The target is the UPF0342 protein ANASTE_00866 from Anaerofustis, or possibly one domain of it, and the binder is a 119-residue nanobody. All the structures and binding effects described here come from computation, and none is measured.

Target sequence: MNVYDKANDLAKAIKESDEFKRYKDAAVKVDQNEEHKKMIKNFMDFQYEFYLAQMKGEQPDEKRVEEFNVLYSTISNITDIKEFMEAQMYFARLMEDIQKTVAEASDTGLAFLNELVGK

Starting nanobody: QVQLVESGGGLVQAGGSLRLSCAASGITFSIRAVGWYRQAPGKERELVAGIVLGSDRTYYADSVKGRFTISRDNAKNTVYLQMNSLKPEDTAVYYCAAITQSPSSKRYWGQGTQVTVSS

Structure prediction before any mutation:
Amino acid sequence: MNVYDKANDLAKAIKESDEFKRYKDAAVKVDQNEEHKKMIKNFMDFQYEFYLAQMKGEQPDEKRVEEFNVLYSTISNITDIKEFMEAQMYFARLMEDIQKTVAEASDTGLAFLNELVGK
Amino acid sequence: QVQLVESGGGLVQAGGSLRLSCAASGITFSIRAVGWYRQAPGKERELVAGIVLGSDRTYYADSVKGRFTISRDNAKNTVYLQMNSLKPEDTAVYYCAAITQSPSSKRYWGQGTQVTVSS
């Protein structure tokens, strides 16, 4: 059995999945609209500052959390952006399930090794 | 949910280089940001570099800017810290931490890896 051939088969299956096709179609639609791209970029800028503050140990206050939620809601109510975000979420879940399956295959079942990996 | 393991620490001469790795396992899709921190004896743990996933926007503390580079390899679920031009004052235990898309905004910490820079 050739592990690399099976990995290539998996990659092909991912590219042919409904989740990836939906994600790619949604991404193409967003790419065609400069205002939507600008709104997504503005959201990403806010997200960067939001997470950087948390990396520095700053807890966002209620006002800052509400600002994030309002911005997220605004962008999510635009049909093409909402579809892009939903398609991205479903595709990401598919990838998470695949990663979990692959990760389980490398589990030796040895407590000693589990402790080395971080408990 | 998320486990982090640092590696790559060790003893190095001043002016030398080390590359630290932060390998993530578990539900790694949920990770939104990763930071590298260090703690010298008797000092507070400080953020030295960070990356917001998705955009790959980065942050560097002034003390390491131009010498340290944070990067990631999506295929390996690993974030790296390339440390060049090392100085004795860089001696510390280095930690990585991840922030997930969780309501708690909890930081998930690794166990740390010792970096010692001799003159």
């Amino acid at each position: 059995m050739n592990v690399y051939d099976k990995a290539n088969d998996l990659a092909k299956a991912i590219k042919e999945s409904d989740e990836f096709k939906r994600y790619k179609d949604a991404a193409v639609k967003v790419d065609q609209n400069e205002e939507h791209k600008k709104m997504i970029k503005n959201f990403m800028d806010f997200q960067y500052e939001f997470y950087l503050a948390q990396m520095k140990g700053e807890q966002p206050d209620e006002k800052r959390v509400e600002e994030f939620n309002v911005l997220y809601s605004t962008i999510s109510n635009i049909t093409d952006i909402k579809e892009f975000m939903e398609a991205q979420m479903y595709f990401a879940r598919l990838m998470e399930d695949i990663q979990k399956t692959v990760a389980e295959a490398s589990d030796t079942g040895l407590a000693f090794l589990n402790e080395l990996v971080g408990k | 949910q998320v486990q982090l393991v640092e590696s790559g620490g060790g003893l190095v001469q001043a002016g030398g280089s080390l590359r630290l790795s932060c390998a993530a396992s578990g539900i790694t899709f949920s990770i939104r940001a990763v930071g590298w921190y260090r703690q010298a004896p008797g000092k507070e743990r400080e953020l030295v570099a960070g990356i917001v996933l998705g955009s790959d926007r980065t942050y560097y503390a002034d003390s390491v800017k131009g010498r340290f580079t944070i990067s990631r390899d999506n295929a390996k679920n690993t974030v790296y810290l390339q440390m060049n031009s090392l100085k004795p004052e860089d001696t510390a235990v280095y930690y990585c931490a991840a922030i997930t898309q969780s309501p708690s905004s909890k930081r998930y910490w690794g166990q740390g890896t010792q970096v010692t820079v001799s003159s």

Residues are numbered sequentially along each chain, with no antibody numbering scheme. The starting nanobody sits against a helical stretch of the target. In CDR1, R32 and A33 rest on target Y51, with A33 also reaching M55. In CDR2, V52 lies against target Y48 and Y51, R57 forms a salt bridge with target D45, the T58 backbone hydrogen-bonds to target Y48, and Y59 covers target L52 and K56.

In CDR3, I99 meets target Y51, Q54 and M55, and S105 hydrogen-bonds to Q54. Binder R107 and framework Y37 bond to the backbone of target M55, while framework L47 leans on M55 and K56. Each round makes swaps in the baseline, the best design so far, which at first is this one.

Round 1. Is there any binding benefit from G50D+R57K?

Result: None. The pair is a large predicted liability. Binder G50 only grazes target M55 in the baseline, while R57 holds the salt bridge to target D45. The variant cannot be placed reliably, so its contacts are unknown. Aspartate may be hard to fit here, or lysine may replace arginine poorly, but this round cannot separate them.

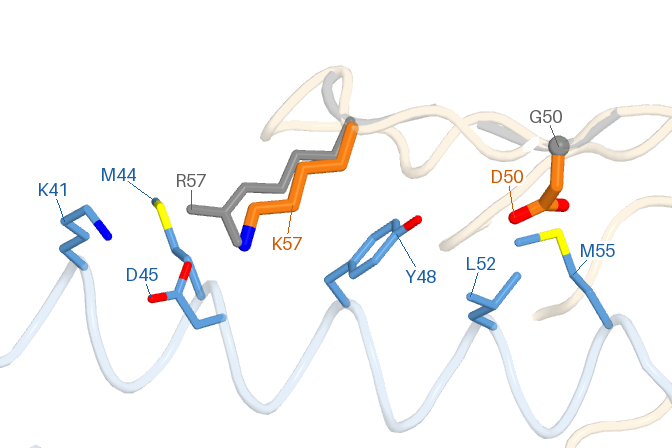
G50D+R57K laid onto the earlier pose near target D45, Y48 and M55, with old side chains gray, new ones orange and target residues blue. Only one of the repeated predictions is pictured each time, with dashes for its possible hydrogen bonds; the text follows the consensus of the predictions, so the two can differ.

Round 2. Does the V52G variant show enhanced affinity over the baseline?

Result: Yes, predicted affinity is enhanced. Binder V52 lies against target Y48 and Y51, whereas glycine just brushes Y48, and the nanobody shifts. Binder Q1 now bonds to target Q99, and I27 reaches target M95. The shift costs the R57 salt bridge, A33's contact with target M55 and R107's bond to the M55 backbone. Removing the side chain probably lets the nanobody settle where it can engage a second patch of the target. V52G joins the baseline.

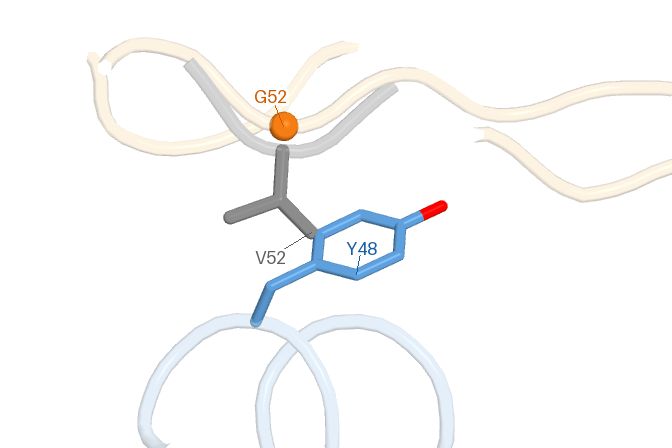
V52G beside target Y48, with the old binder laid onto the new pose.

Round 3. Is binding impaired by G52Q+S55T+R107F?

Result: Yes, predicted binding is badly impaired. Binder Q52 restores contact with target Y48 and Y51, T55 trades serine's hydrogen bond to target D45 for contact with M44, and F107 lies on target Q54 and M55 where arginine bonded to the Q54 backbone. Binder Q1's bond and I27's contact with target Q99 disappear. Refilling position 52 may undo the favorable seating, though the other swaps could contribute.

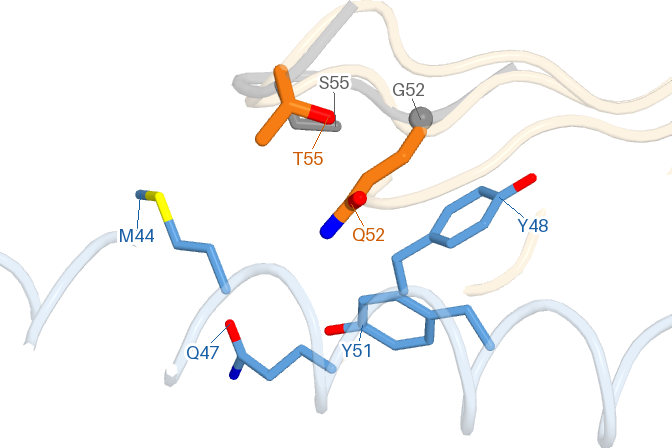
G52Q and S55T near target M44, Y48 and Y51, with the old binder laid onto the new pose.

Round 4. How would you describe the impact of Y59V on binding?

Result: Strongly negative, the prediction says. Binder Y59 spreads its ring across target L52 and K56, and with valine no dependable binding arrangement emerges. An aromatic ring suits both a leucine and the hydrocarbon stem of a lysine, and valine is probably too short to span them.

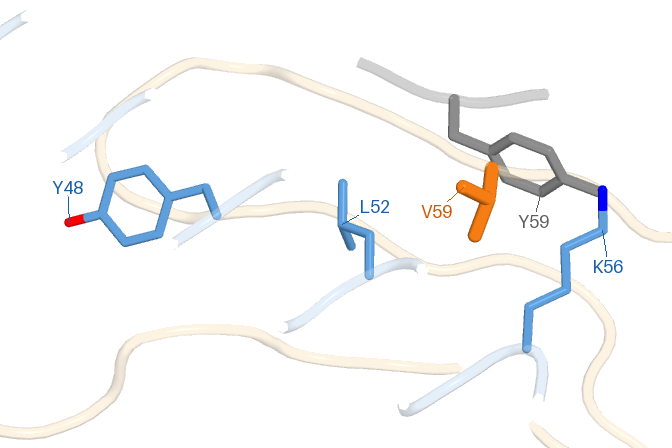
Y59V beside target Y48, L52 and K56.

Round 5. What does G52R do to the binder's affinity for the target?

Result: It lowers predicted affinity sharply. Binder G52 sits near target Y48 with little contact, and the arginine variant finds no convincing fit. A long, charged side chain probably crowds a spot that works best empty.

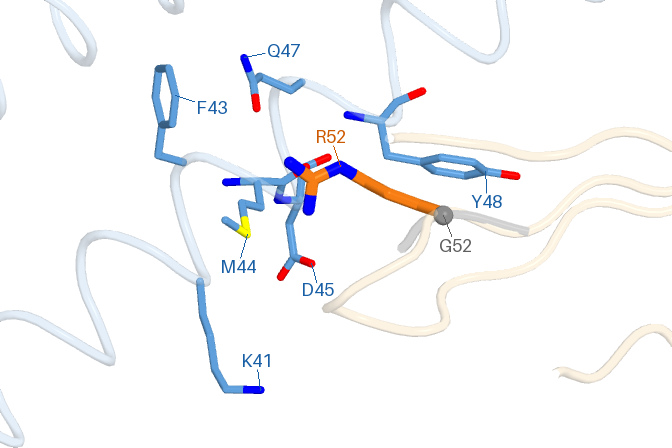
G52R laid onto the earlier pose near target M44, D45 and Y48.

Round 6. Does R32T+Y59R bring any binding benefit?

Result: No, it is a severe liability in the model. The swaps remove binder R32, which rests on target Y51 and hydrogen-bonds to Q88, and the Y59 ring over target L52 and K56. The variant's position is too uncertain to read. Arginine at 59 would bring positive charge near target K56, a plausible problem, but R32T may share the blame.

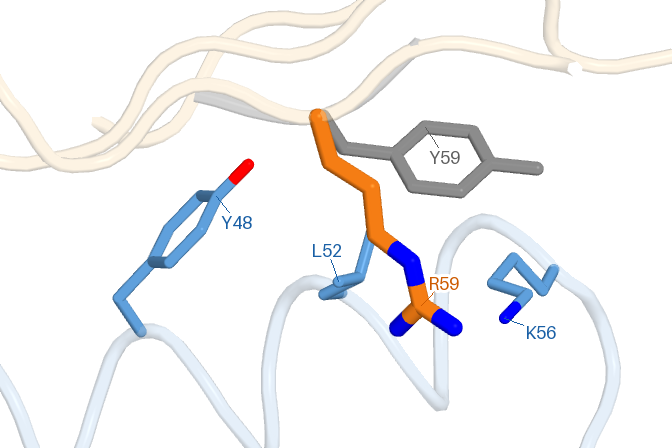
Y59R laid onto the earlier pose near target L52 and K56.

Round 7. Does the S55F+T58F+Y59W variant bind more tightly than the baseline?

Result: No, its predicted affinity is greatly diminished. In the baseline, binder S55 hydrogen-bonds to target D45, T58 skims target Y48, and Y59 covers target L52 and K56. With bulkier aromatics at all three positions, no trustworthy complex is found. Phenylalanine cannot make serine's bond, and the added bulk may overfill CDR2's side of the interface.

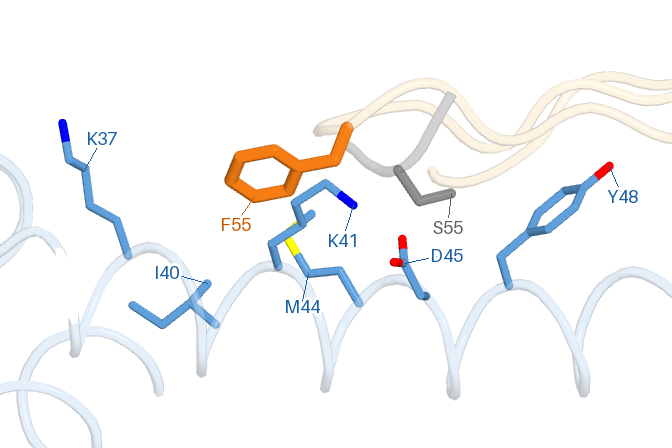
S55F near target K41, M44 and D45.

Round 8. Is binding impaired by R107D?

Result: No, predicted binding is preserved. Binder R107 bonds to the backbone of target Q54, and aspartate also finds a hydrogen bond to Q54, while binder P103 settles against target E96. Since reversing the charge matters so little, this CDR3 position seems not to need a positive residue. The baseline stays as it is.

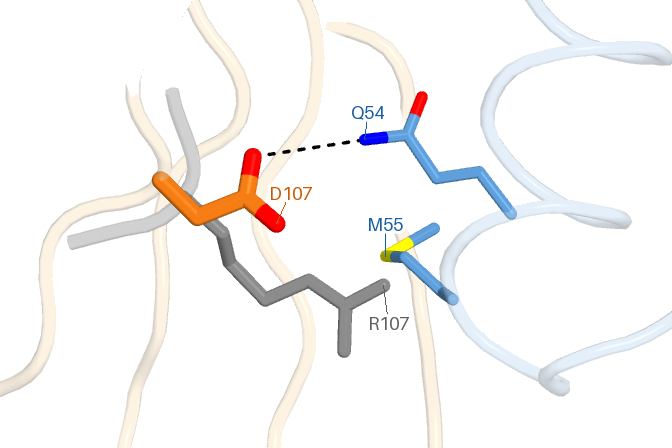
R107D beside target Q54 and M55.

Round 9. What impact does I51L+T58A have on binding?

Result: A negligible one, most likely, going by the model. Both binder positions make only glancing contact with target Y48 before and after, and binder R57 slips off target D45. These side chains appear peripheral enough to accept modest changes. Neither swap is kept.

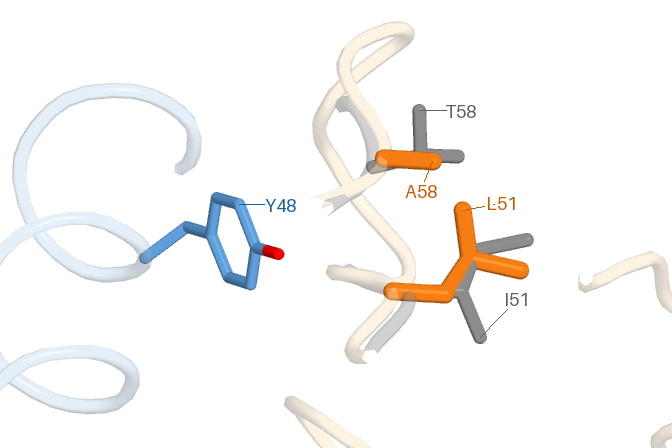
I51L+T58A near target Y48.

Round 10. What does G52F do to affinity?

Result: It lowers the computed affinity steeply. A phenylalanine in place of binder G52 might seem a natural partner for nearby target Y48, yet the variant has no reliable docking position. With both a charged and an aromatic side chain faring badly here, lack of room is the likelier explanation.

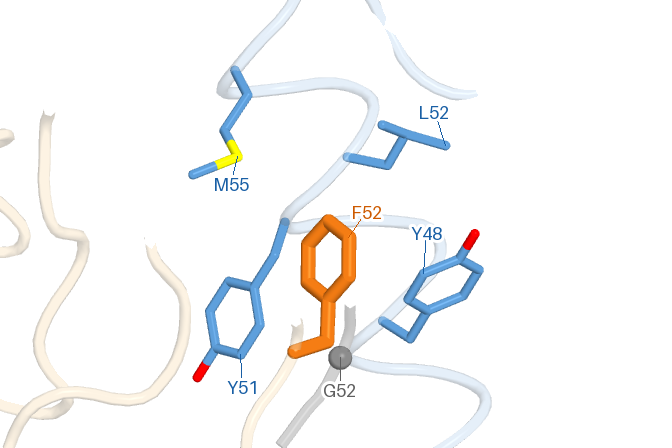
G52F near target Y48, Y51, L52 and M55.

Round 11. Is anything gained in binding from R32W+Y59Q+P103E?

Result: Nothing. The set is a major predicted liability. It replaces binder R32 at target Y51 and Q88, Y59 at target L52 and K56, and P103 at the fringe of target R93 and E96. The new contacts cannot be read with confidence. Losing the tyrosine could be enough, given round 4, though a bulky W32 or an acidic E103 near target E96 may add to the cost.

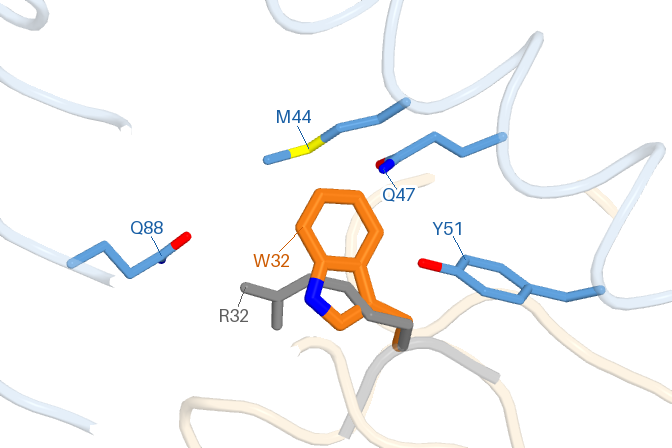
R32W laid onto the earlier pose near target Y51 and Q88.

Round 12. Does the R57H+T58D variant show enhanced affinity over the baseline?

Result: No, predicted affinity is comparable. Binder R57 lies along target D45 and Y48, while histidine keeps only a light touch on Y48. Position 58 stays marginal, and binder S55 gains contact with target Y48, perhaps compensating. Arginine at 57 appears dispensable in this pose, and the baseline is unchanged.

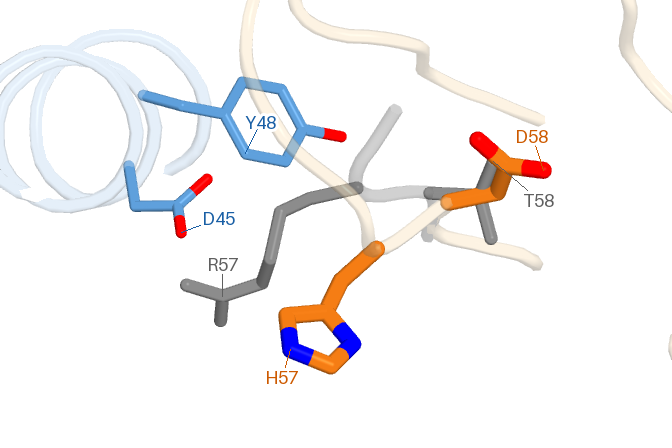
R57H+T58D near target D45 and Y48.

Round 13. Is binding impaired by R57K+P103S+R107L?

Result: Not at all; it is predicted to be enhanced. Binder K57 keeps arginine's contacts with target D45 and Y48. S103 gives up proline's faint contact with target R93 and E96, and L107 only brushes target Q54 and M55. Arginine's bond to Q54 is gone, but the backbone of binder S104 now bonds to that residue. Replacing proline may free CDR3 to make this bond, although no swap is tested alone. All three enter the baseline.

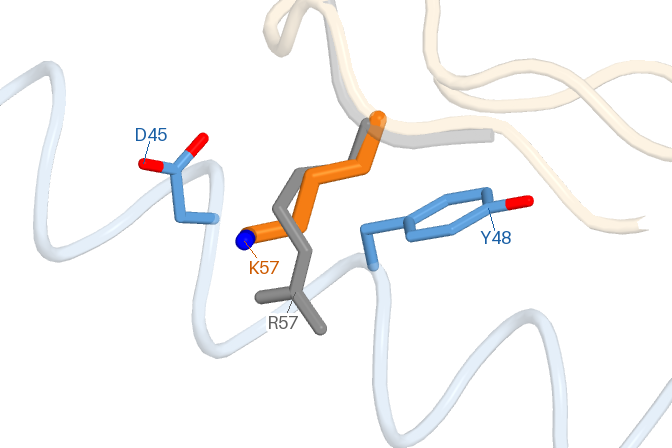
R57K beside target D45 and Y48.

Round 14. How would you describe the effect of I27V+A33R+Y59E on binding?

Result: Very negative, as modelled. In the baseline, binder I27 lies against target M95, E96 and Q99, A33 tucks against target Y48 and Y51, and Y59 covers target L52 and K56. The variant yields no credible placement. Arginine may not fit in alanine's space, and glutamate, though opposite in charge to target K56, offers L52 little nonpolar surface.

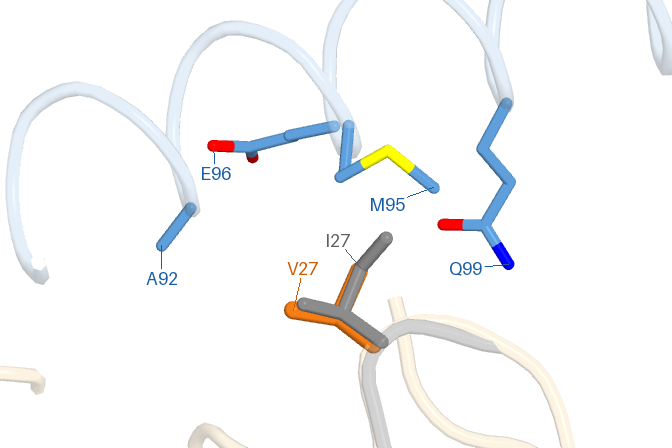
I27V laid onto the earlier pose near target M95, E96 and Q99.

Round 15. What does G52V+K57R do to the binder's affinity?

Result: It lowers predicted affinity. Both binder positions return to their starting residues, and the pose shifts. V52 again meets target Y48 and Y51, and R57 regains its salt bridge with target D45. However, binder I27 leaves target M95 and Q99, and R32 loses its bond to target Q88. This largely mirrors round 2, suggesting that the seating glycine allows is worth more than the recovered contacts.

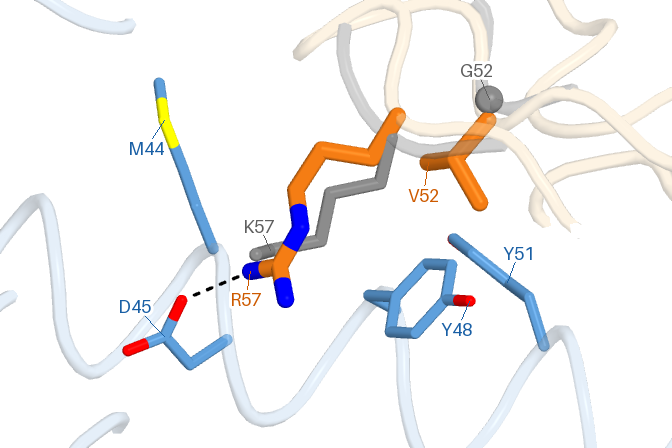
G52V+K57R near target D45, Y48 and Y51, with the old binder laid onto the new pose.

Round 16. Is there any binding benefit from F29Y+G50D?

Result: Yes, a predicted benefit. Binder Y29 keeps phenylalanine's place on target F91, A92 and M95, and its backbone now bonds to target Q99, as does binder T28. Binder D50 retains glycine's backbone bond to target Y48, adds hydrogen bonds to Y48 and Y51, and rests against L52. Binder I27 trades target M95 for K100, while the R32 bond to target Q88 and the S104 bond to target Q54 lapse.

Tyrosine hydroxyls are good partners for a carboxylate, though either swap could supply the gain. G50D also appears in the poorly predicted variant of round 1, so context matters, possibly the room since opened at binder position 52. Both swaps are carried forward.

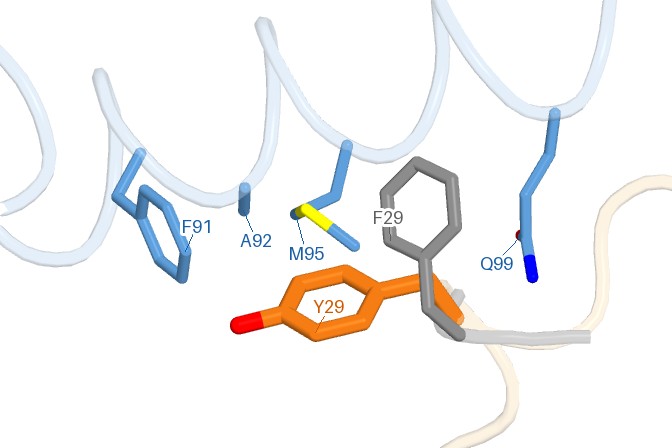
F29Y against target F91, A92, M95 and Q99, with the old binder laid onto the new pose.

Round 17. Does the G26L+I27A+Y59S variant improve on the baseline's affinity?

Result: No, affinity is predicted to be much diminished. Binder L26 makes fuller contact with target Q99 than glycine does, but A27 exchanges isoleucine's contact with target E96 and K100 for a backbone bond to Q99. S59 likewise exchanges the ring's cover of target L52 and K56 for a backbone bond to Y48. Binder T28 and Y29 each lose a bond to target Q99, and D50 loses its backbone bond to target Y48. The new bonds apparently cannot make up for a weaker grip on both patches.

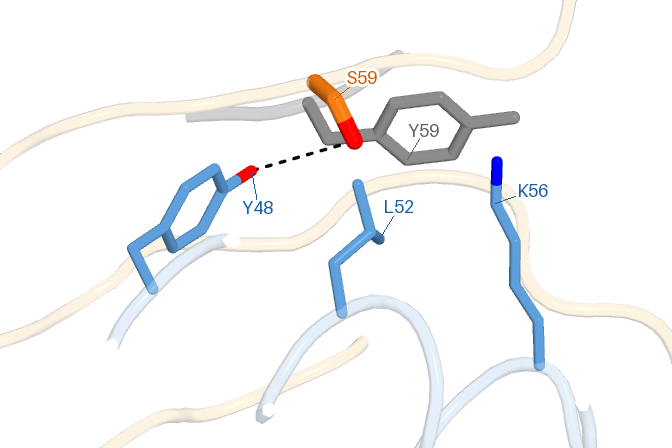
Y59S beside target Y48, L52 and K56.

Round 18. Is binding impaired by R32V+G54S?

Result: Not at all; the model has it enhanced. By this stage binder R32 has no lasting contact with the target, whereas valine sits against target Y51. Binder position 54 only grazes target M44 as either glycine or serine, and binder S104 recovers its backbone bond to target Q54. A compact nonpolar side chain on the tyrosine ring is a plausible source of the gain, though the swaps are not tested separately. Both are kept.

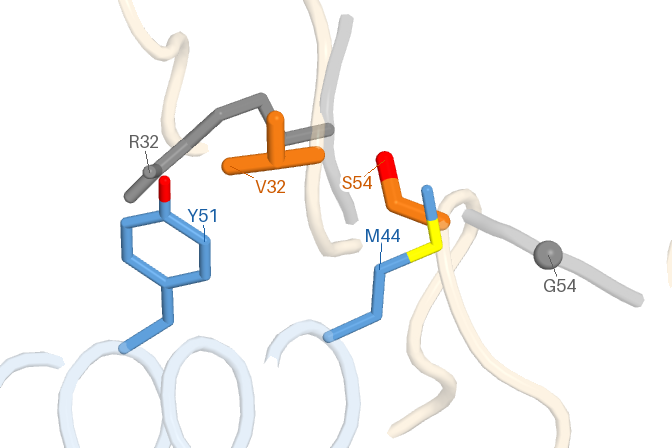
R32V+G54S near target Y51 and M44.

The round 18 design is the best overall, with a confidently modelled interface and far better predicted binding than the start. It carries F29Y+R32V+G50D+V52G+G54S+R57K+P103S+R107L.

Final nanobody: QVQLVESGGGLVQAGGSLRLSCAASGITYSIVAVGWYRQAPGKERELVADIGLSSDKTYYADSVKGRFTISRDNAKNTVYLQMNSLKPEDTAVYYCAAITQSSSSKLYWGQGTQVTVSS

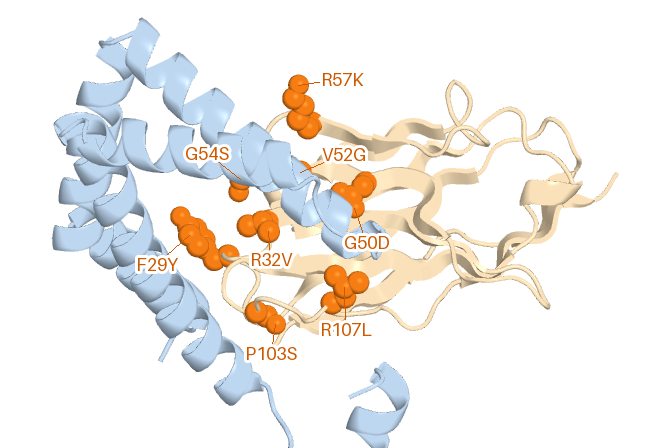
The final complex, with the target pale blue, the binder pale orange and side chains that differ from the start as orange spheres.

The predictions favor a binder that holds two helical patches of this target at once. On the patch from target Y48 to K56, they favor tyrosine at binder 59 over L52 and K56, compact nonpolar V32 and A33 against the target tyrosines, and glycine at binder 52. With that glycine present, binder D50 can hydrogen-bond to target Y48. Binder Y37, L47, I99 and L107 surround target M55, and the S104 backbone bonds to target Q54.

On the patch from target F91 to K100, the favored arrangement has an aromatic ring at binder 29 over F91, A92 and M95, and isoleucine at binder 27 along E96 and K100. Binder T28 and the Y29 backbone hydrogen-bond to target Q99, and binder S30 to target E96.

Binder positions 57, 58 and 107 look more forgiving, and a salt bridge to target D45 is not required. What the predictions discourage is adding a side chain at binder 52, replacing Y59, which fares badly in every variant that does so, and gaining local contacts at the cost of CDR1's hold around target Q99.